# Side-chain replacements in a minibinder for a flavin reductase-like protein

The target was a flavin reductase like domain-containing protein from Pseudomonadota.

Target sequence: MSHLLQNAGLPATDVLNALAFKQLMRGVASSVSVVTTFHHGIPHGMTATAFSSVSADPPTVLIVLNKGTRSHPLISESRRFVVNVLRDDQRELGNHFSGKLDDQFAAVDYHAGQLGAPVLDGVVSYFECETVDAFDAGSHTIFVGRVVAGATNETSPLLYHDGQYKAVLPLSN

Starting binder, the first template: SEWFRKYFTDDEFELLRKTFVNLPAEDDAAFRNAEELLESLRRRGGPNAEFGIAIFQILFHVIAVELDQFQ

Structure prediction before any mutation:
């Protein structure tokens, strides 16, 4: 078992099971994003860390969403989403979009993007995406998106690491 | 489905699907399917197979983070 993961370039442990593997993954830091979409006149968002770049040419990203979330059917049907990479002082937005409120955008500063989905104000970067494929991973779907618009600024991202929101500090000396 | 099939044969795509369907259940079959997939990609070789390995590594990492306690 564990040598299979080493052969794939994945880390290995002496005793690898799903619980041990999940504990190993707590050491991996991820940026925190809010994935937004717009479907039948209704904006929707959810906090996610399951975001990765895939290719620069063409510009391609992916997200992974649980099929049980409210966002999943909306992104499937709209075929569009925005990945909003949160700034290090935006953890309240991360908490807000992790919740189950019905009116998610009443007190949130945003504008409609090129594709109609919300772009949250003040984020580090945003990626406006058209869905080009979806992969059924059982309990989850991977949505592959072609990036058609976006912007970035010179601010620092909100991180999630070891079950906690964290910020970035430059290395000293 | 056409994006994934650029990098995976039909058989490899099915192995990819079986790997991640079984992963949350802590099933040894997931790891055997992953081993078979990676062997097929390494044997096939070339730029698309190499990118297929990279795609697998990205998916494994991202799904493992999703299965962690954040969600």
């Amino acid at each position: 078992m564990s040598h299979l993961l080493q052969n794939a370039g994945l880390p290995a442990t002496d005793v690898l099971n799903a619980l041990a593997f999940k504990q190993l993954m707590r050491g991996v830091a991820s940026s925190v994003s809010v994935v937004t979409t717009f479907h039948h006149g209704i904006p929707h968002g959810m906090t996610a860390t399951a975001f990765s770049s895939v290719s620069a040419d063409p510009p391609t990203v992916l997200i992974v969403l649980n099929k049980g979330t409210r966002s999943h059917p909306l992104i499937s049907e709209s075929r569009r989403f925005v990945v909003n990479v949160l700034r290090d002082d935006q953890r309240e937005l991360g908490n807000h979009f992790s919740g189950k409120l019905d009116d998610q955008f009443a007190a949130v500063d945003y504008h409609a993007g090129q594709l109609g989905a919300p772009v949250l104000d003040g984020v580090v970067s945003y990626f406006e995406c058209e869905t080009v494929d979806a992969f059924d991973a059982g309990s989850h779907t991977i949505f592959v998106g072609r990036v058609v618009a976006g912007a970035t600024n010179e601010t620092s991202p909100l991180l999630y690491h070891d079950g906690q929101y964290k910020a970035v500090l430059p290395l000293s000396n | 489905s056409e994006w994934f099939r650029k990098y995976f044969t039909d058989d490899e795509f099915e192995l990819l699907r079986k790997t991640f369907v079984n992963l949350p259940a802590e099933d040894d079959a997931a790891f055997r399917n992953a081993e078979e997939l990676l062997e097929s990609l390494r044997r096939r070789g070339g730029p698309n197979a190499e990118f297929g390995i990279a795609i697998f590594q990205i998916l494994f990492h991202v799904i493992a983070v999703e299965l962690d306690q954040f969600q």

All structures and binding effects described here were predicted by computation, and none was measured.

## Trial 1. Asp28→Asn

With Asp28→Asn in the binder, predicted binding was steady. Neither the acid nor its neutral amide kept a consistent contact with the target from this site in helix 3, which suggests that the charge mattered little in this template. The replacement was not kept.

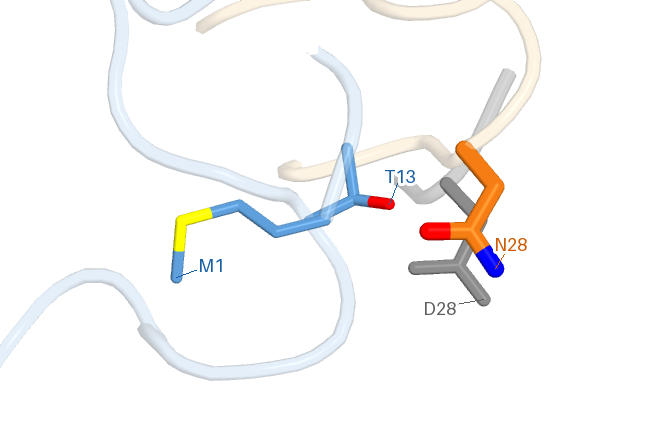
Asp28→Asn near target Met1 and Thr13, with the old side chain in gray, the new one in orange and target residues in blue. Dashes in these pictures mark polar contacts in a single prediction; the text counts only contacts that most of the models share.

## Trial 2. Phe4→Tyr/Leu38→Phe

With Phe4→Tyr/Leu38→Phe, binding was expected to be poorer. In helix 1, Phe4 had rested against target Asp133, Phe135 and Val144 and made a backbone hydrogen bond to Asp133, while Leu38 in helix 3 had no regular partner. The variant could not be placed reliably on the target and was dropped. A hydroxyl may suit the largely nonpolar site poorly, but the two replacements were not tested separately.

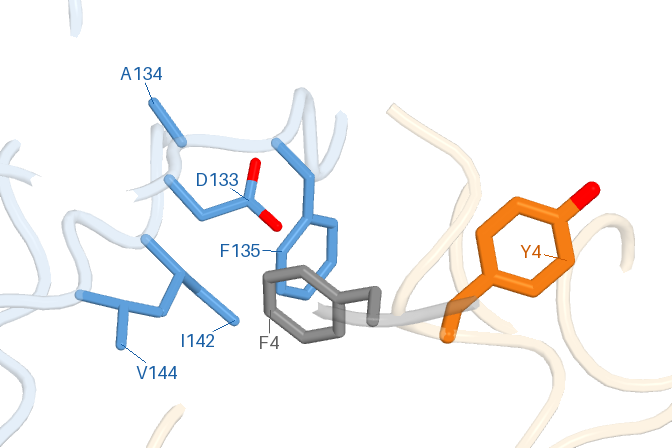
Phe4→Tyr beside target Asp133, Phe135, Ile142 and Val144.

## Trial 3. Asp28→Tyr/Leu38→Ile

When Asp28→Tyr/Leu38→Ile was introduced, modelled binding declined. Neither original residue had engaged the target consistently, and the variant's placement was uncertain, so contacts did not explain the loss. The template was retained.

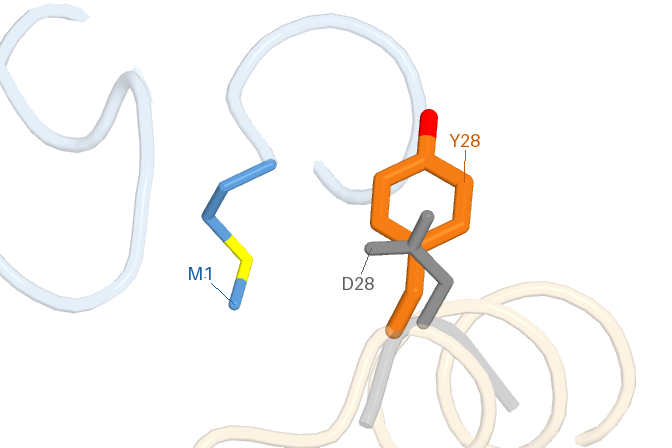
Asp28→Tyr with target Met1.

## Trial 4. Phe51→Tyr

The Phe51→Tyr variant was predicted to bind about as well as the template. Phe51, in helix 4, had lain against target Val54, whereas tyrosine formed a hydrogen bond to that residue's backbone. Trading a nonpolar contact for a polar one apparently brought no net gain, and phenylalanine stayed.

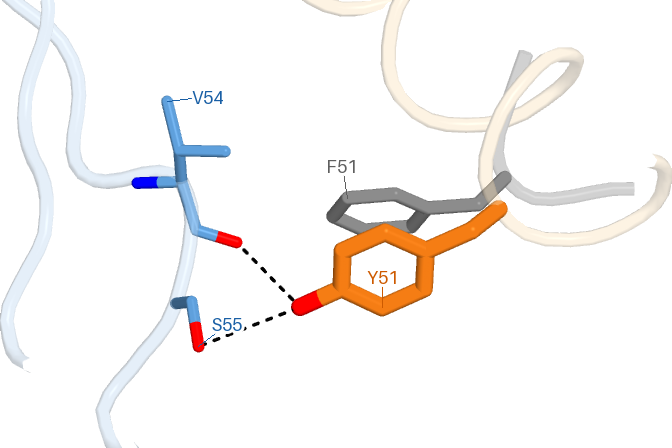
Phe51→Tyr beside target Val54 and Ser55.

## Trial 5. Phe4→His/Arg42→Met

Computed binding after Phe4→His/Arg42→Met was weaker. No dependable model of the complex emerged, and the pair was discarded. Arg42 in helix 3 had lacked a stable target contact, whereas Phe4 had sat against target Phe135 and Val144. Together with trial 2, this suggested that position 4 disfavors polar rings, although a second replacement was present each time.

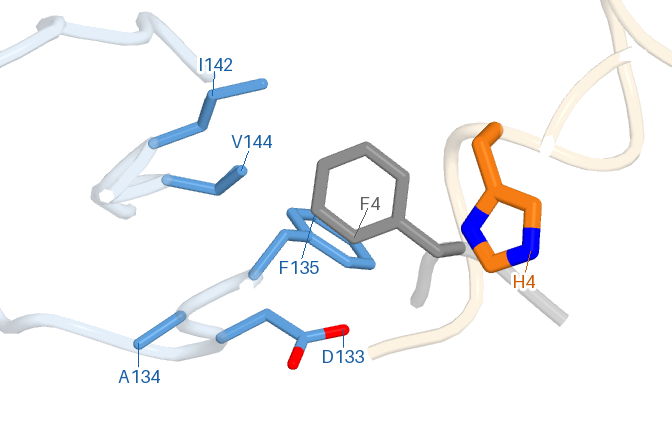
Phe4→His beside target Asp133, Phe135, Ile142 and Val144.

## Trial 6. Phe20→Tyr/Leu67→Phe

For Phe20→Tyr/Leu67→Phe, binding was expected to decrease relative to the template. Phe20 in helix 2 had leaned on target Ala137, and Leu67 in helix 4 had only grazed target Lys22 and His140. Either the added hydroxyl or the added bulk could have interfered, but the variant's position on the target was too uncertain to tell. Neither was kept.

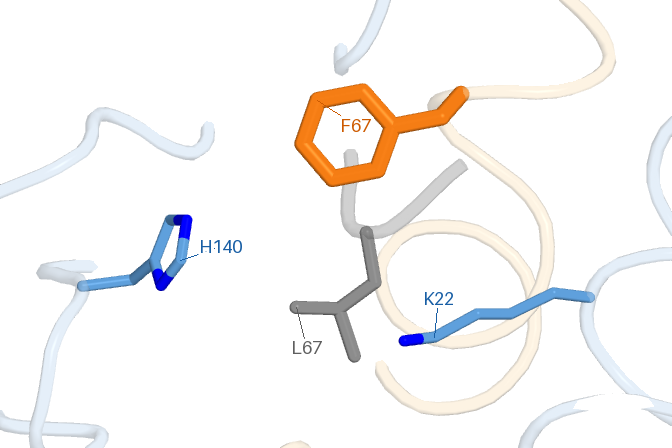
Leu67→Phe near target Lys22 and His140, with the variant laid onto the template's pose.

## Trial 7. Pro24→Phe

With Pro24→Phe in the binder, predicted binding improved greatly. Proline, at the end of helix 2, had merely brushed target Ser139, whereas phenylalanine settled against Ala137 and His140 in the same target loop. The larger nonpolar side chain probably covered surface that proline could not reach, and removing proline may also have relaxed the backbone.

Elsewhere, binder Glu26 gained a salt bridge to target Lys22, and binder Phe20 and Asp28 met target Phe135 and Asn17, respectively. Binder Val21 and Ile63 lost their contacts with target Gly138 and Val64. This variant became the template.

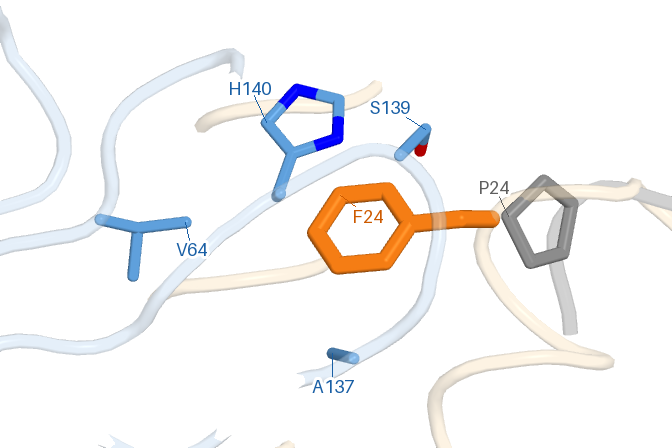
Pro24→Phe among target Val64, Ala137, Ser139 and His140.

## Trial 8. Glu35→Pro/Asp68→Tyr

With Glu35→Pro/Asp68→Tyr, binding was expected to be comparable. Proline gave up the contact of Glu35 with target Met1, and its helix 3 neighbors Leu38 and Glu39 lost theirs with target Leu4, Leu5 and Ala8. In helix 4, Asp68 had touched target Met25 and Arg26, while tyrosine kept only Met25. The contacts with the target's N-terminus may have contributed little, or tyrosine may have offset their loss. The template was unchanged.

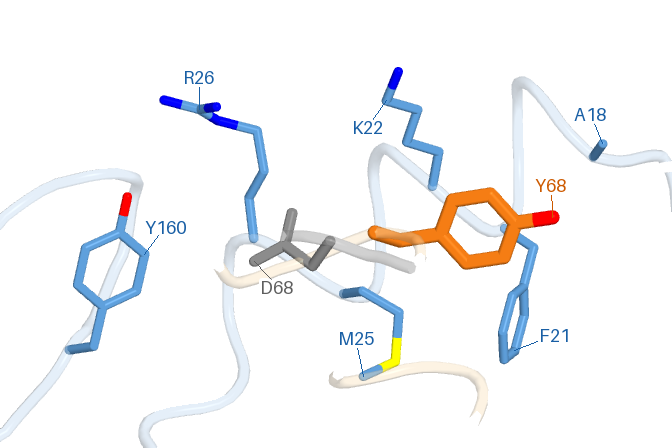
Asp68→Tyr near target Phe21, Lys22, Met25 and Arg26.

## Trial 9. Gln57→Trp/Leu67→Tyr

When Gln57→Trp/Leu67→Tyr was introduced, modelled binding declined. Gln57 had lain against target Ala8 and hydrogen-bonded to its backbone, and Leu67 had lightly touched target Lys22. Neither new ring on helix 4 found a lasting partner, and binder Leu38 parted from target Leu5 and Ala8. Although binder Leu59 and Ile63 gained contacts, the extra bulk seemed poorly accommodated at one or both sites, and the pair was rejected.

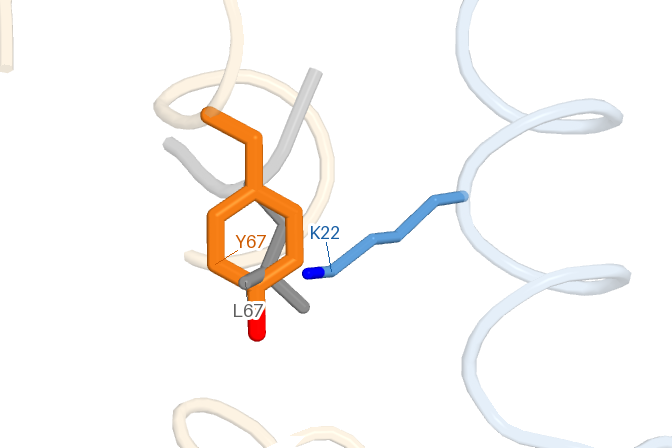
Leu67→Tyr with target Lys22.

## Trial 10. Phe24→Leu/Val62→Met

The Phe24→Leu/Val62→Met variant was predicted to bind about as well as the template. Leu24 preserved the contacts with target Ala137 and His140, suggesting that this site may not require an aromatic ring. In helix 4, Val62 had touched target Ala50, Leu62 and Val64, and methionine additionally reached target Phe51, Ser52 and Ile63. The wider footprint gave the pair no net advantage, and neither replacement was carried forward.

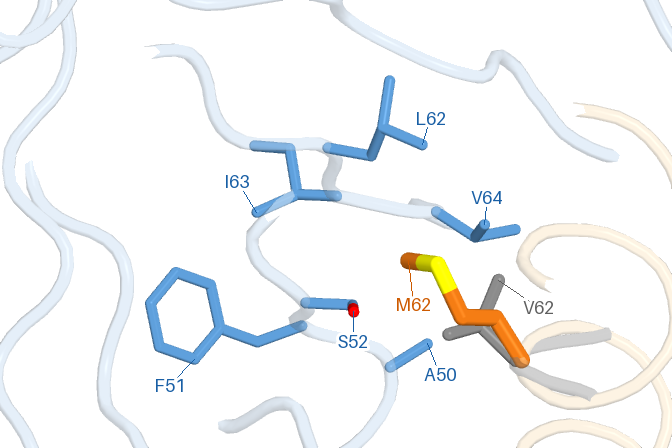
Val62→Met among target Ala50, Phe51, Ser52, Leu62, Ile63 and Val64.

## Trial 11. Ala34→Ile/Asp68→Phe

Computed binding after Ala34→Ile/Asp68→Phe was about the same. Ala34 in helix 3 had skimmed target Leu5, and isoleucine held no contact. Phe68 lay against target Phe21, Lys22 and Met25 but gave up the aspartate's contact with target Arg26. Binder Gln69 gained hydrogen bonds to target Val28 and Ser30, while binder Asp28 let go of target Asn17 and Ala18. Gains and losses may have cancelled, and the template stood.

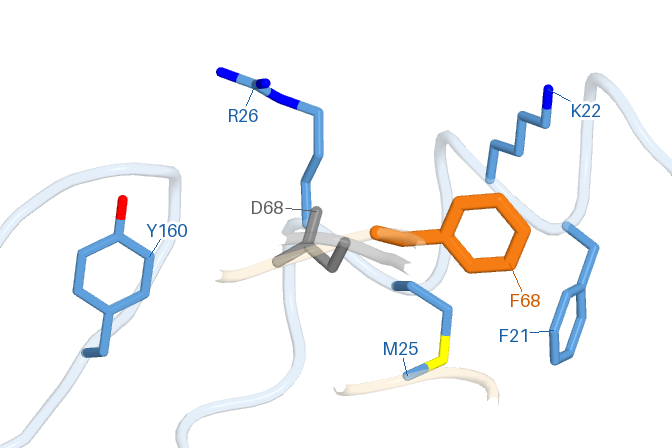
Asp68→Phe near target Phe21, Lys22, Met25 and Arg26.

## Trial 12. Phe13→Leu/Ala54→His

With Phe13→Leu/Ala54→His in the binder, predicted binding improved. Leu13 in helix 2 rested on target Phe135, as phenylalanine had. In helix 4, Ala54 had made no persistent contact, whereas histidine hydrogen-bonded to the backbone of target Val54. That bond was a plausible source of the gain, but no variant isolated it, and a bond to the same residue had not helped in trial 4.

Other contacts also shifted: binder Phe20 moved from target Phe135 to Ile142, binder Gln69 bonded to target Thr49, and binder Phe24 left target Ala137. Both replacements entered the template.

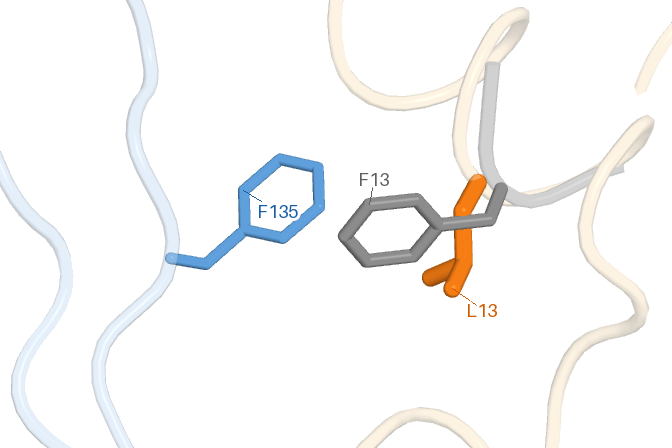
Phe13→Leu beside target Phe135.

## Trial 13. Phe70→His/Gln71→His

With Phe70→His/Gln71→His, binding was expected to be comparable. At the binder's C-terminus, Phe70 had had no settled partner, and Gln71 had only brushed target Asn66 and His140. The histidines were similarly peripheral, both just reaching target Lys22 and His71 also grazing target Arg26. Little appeared to be gained or lost, and the pair was not adopted.

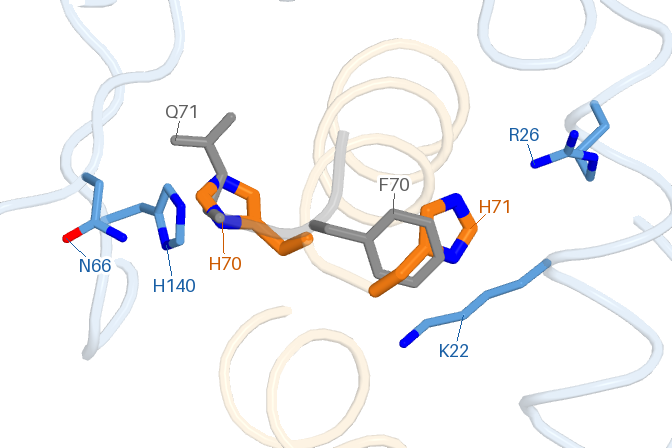
Phe70→His/Gln71→His with target Lys22, Arg26, Asn66 and His140.

## Trial 14. Leu67→Val/Asp68→Ala

When Leu67→Val/Asp68→Ala was introduced, modelled binding improved. Val67 sat against target Lys22, which leucine had scarcely reached. Ala68 forfeited the aspartate's salt bridge to target Arg26, but fitted against target Lys22, Met25 and Arg26 and made a backbone hydrogen bond to Arg26. Binder Val65 shifted from target Thr49 to Val28, and binder Val62 lost target Leu62 and Val64.

Smaller side chains may have let helix 4 lie closer to the target helix, consistent with the lack of gain from rings at either position. The individual effects were unresolved, and both replacements joined the template.

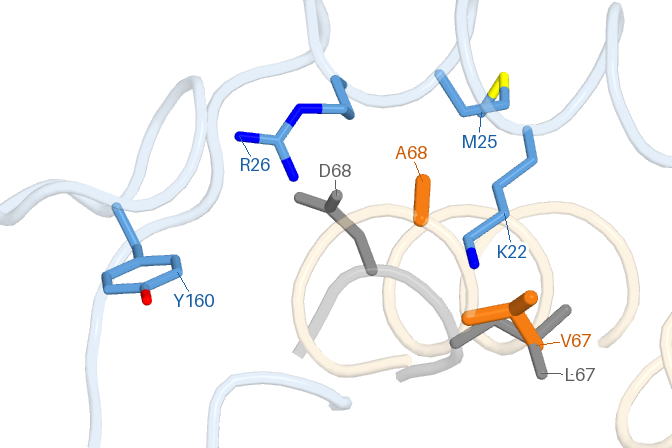
Leu67→Val/Asp68→Ala with target Lys22, Met25, Arg26 and Tyr160.

## Trial 15. Gln57→Ala

The Gln57→Ala variant was predicted to bind about as well as the template. Alanine lost the glutamine's hydrogen bond and packing with target Ala8, and binder Glu35, Leu38 and Phe60 lost contacts with target Met1, Ala8 and Leu10, respectively. The target's N-terminus again seemed to matter little, so the decline in trial 9 more likely reflected added bulk than the missing bond. Gln57 was retained.

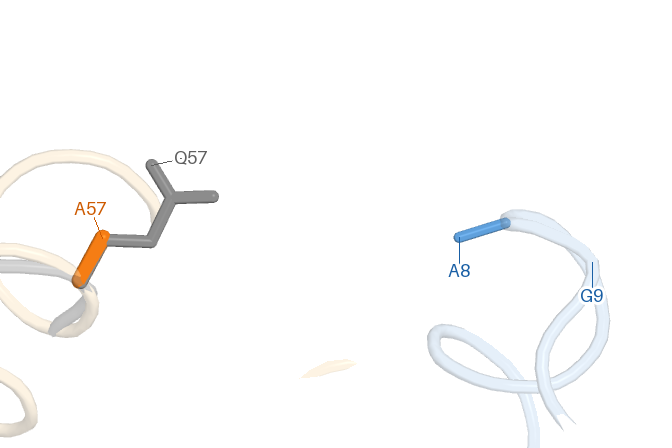
Gln57→Ala beside target Ala8 and Gly9.

## What the target wants from a binder

The best design in the series came from trial 14. It carried Phe13→Leu/Pro24→Phe/Ala54→His/Leu67→Val/Asp68→Ala, had a confidently modelled interface, and was predicted to bind far better than the starting binder.

Final sequence: SEWFRKYFTDDELELLRKTFVNLFAEDDAAFRNAEELLESLRRRGGPNAEFGIHIFQILFHVIAVEVAQFQ

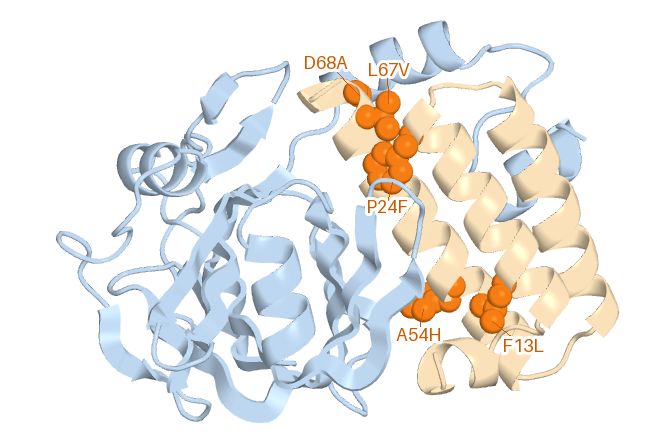
The final complex, with the target in pale blue, the binder in pale orange and side chains that differ from the start as orange spheres.

The predictions favored nonpolar coverage of the target's strands. Binder Trp3 and Phe4 covered target Val144 and made backbone hydrogen bonds to Asp133, binder Leu13 and Leu16 met target Phe135, and binder Ile58 and Leu59 met target Leu62. The clearest single preference was for a sizeable hydrophobic residue at binder position 24, against target His140. Histidine at 54, within bonding reach of the target backbone, and small nonpolar residues at 67 and 68, facing target Lys22, Met25 and Arg26, were also favored, though only on the evidence of paired replacements.

The predictions argued against proline at binder position 24 and, less certainly, against polar rings at 4 and bulky rings at 67. Extra contacts alone did not ensure better predicted binding, and several of those with the target's N-terminus appeared dispensable.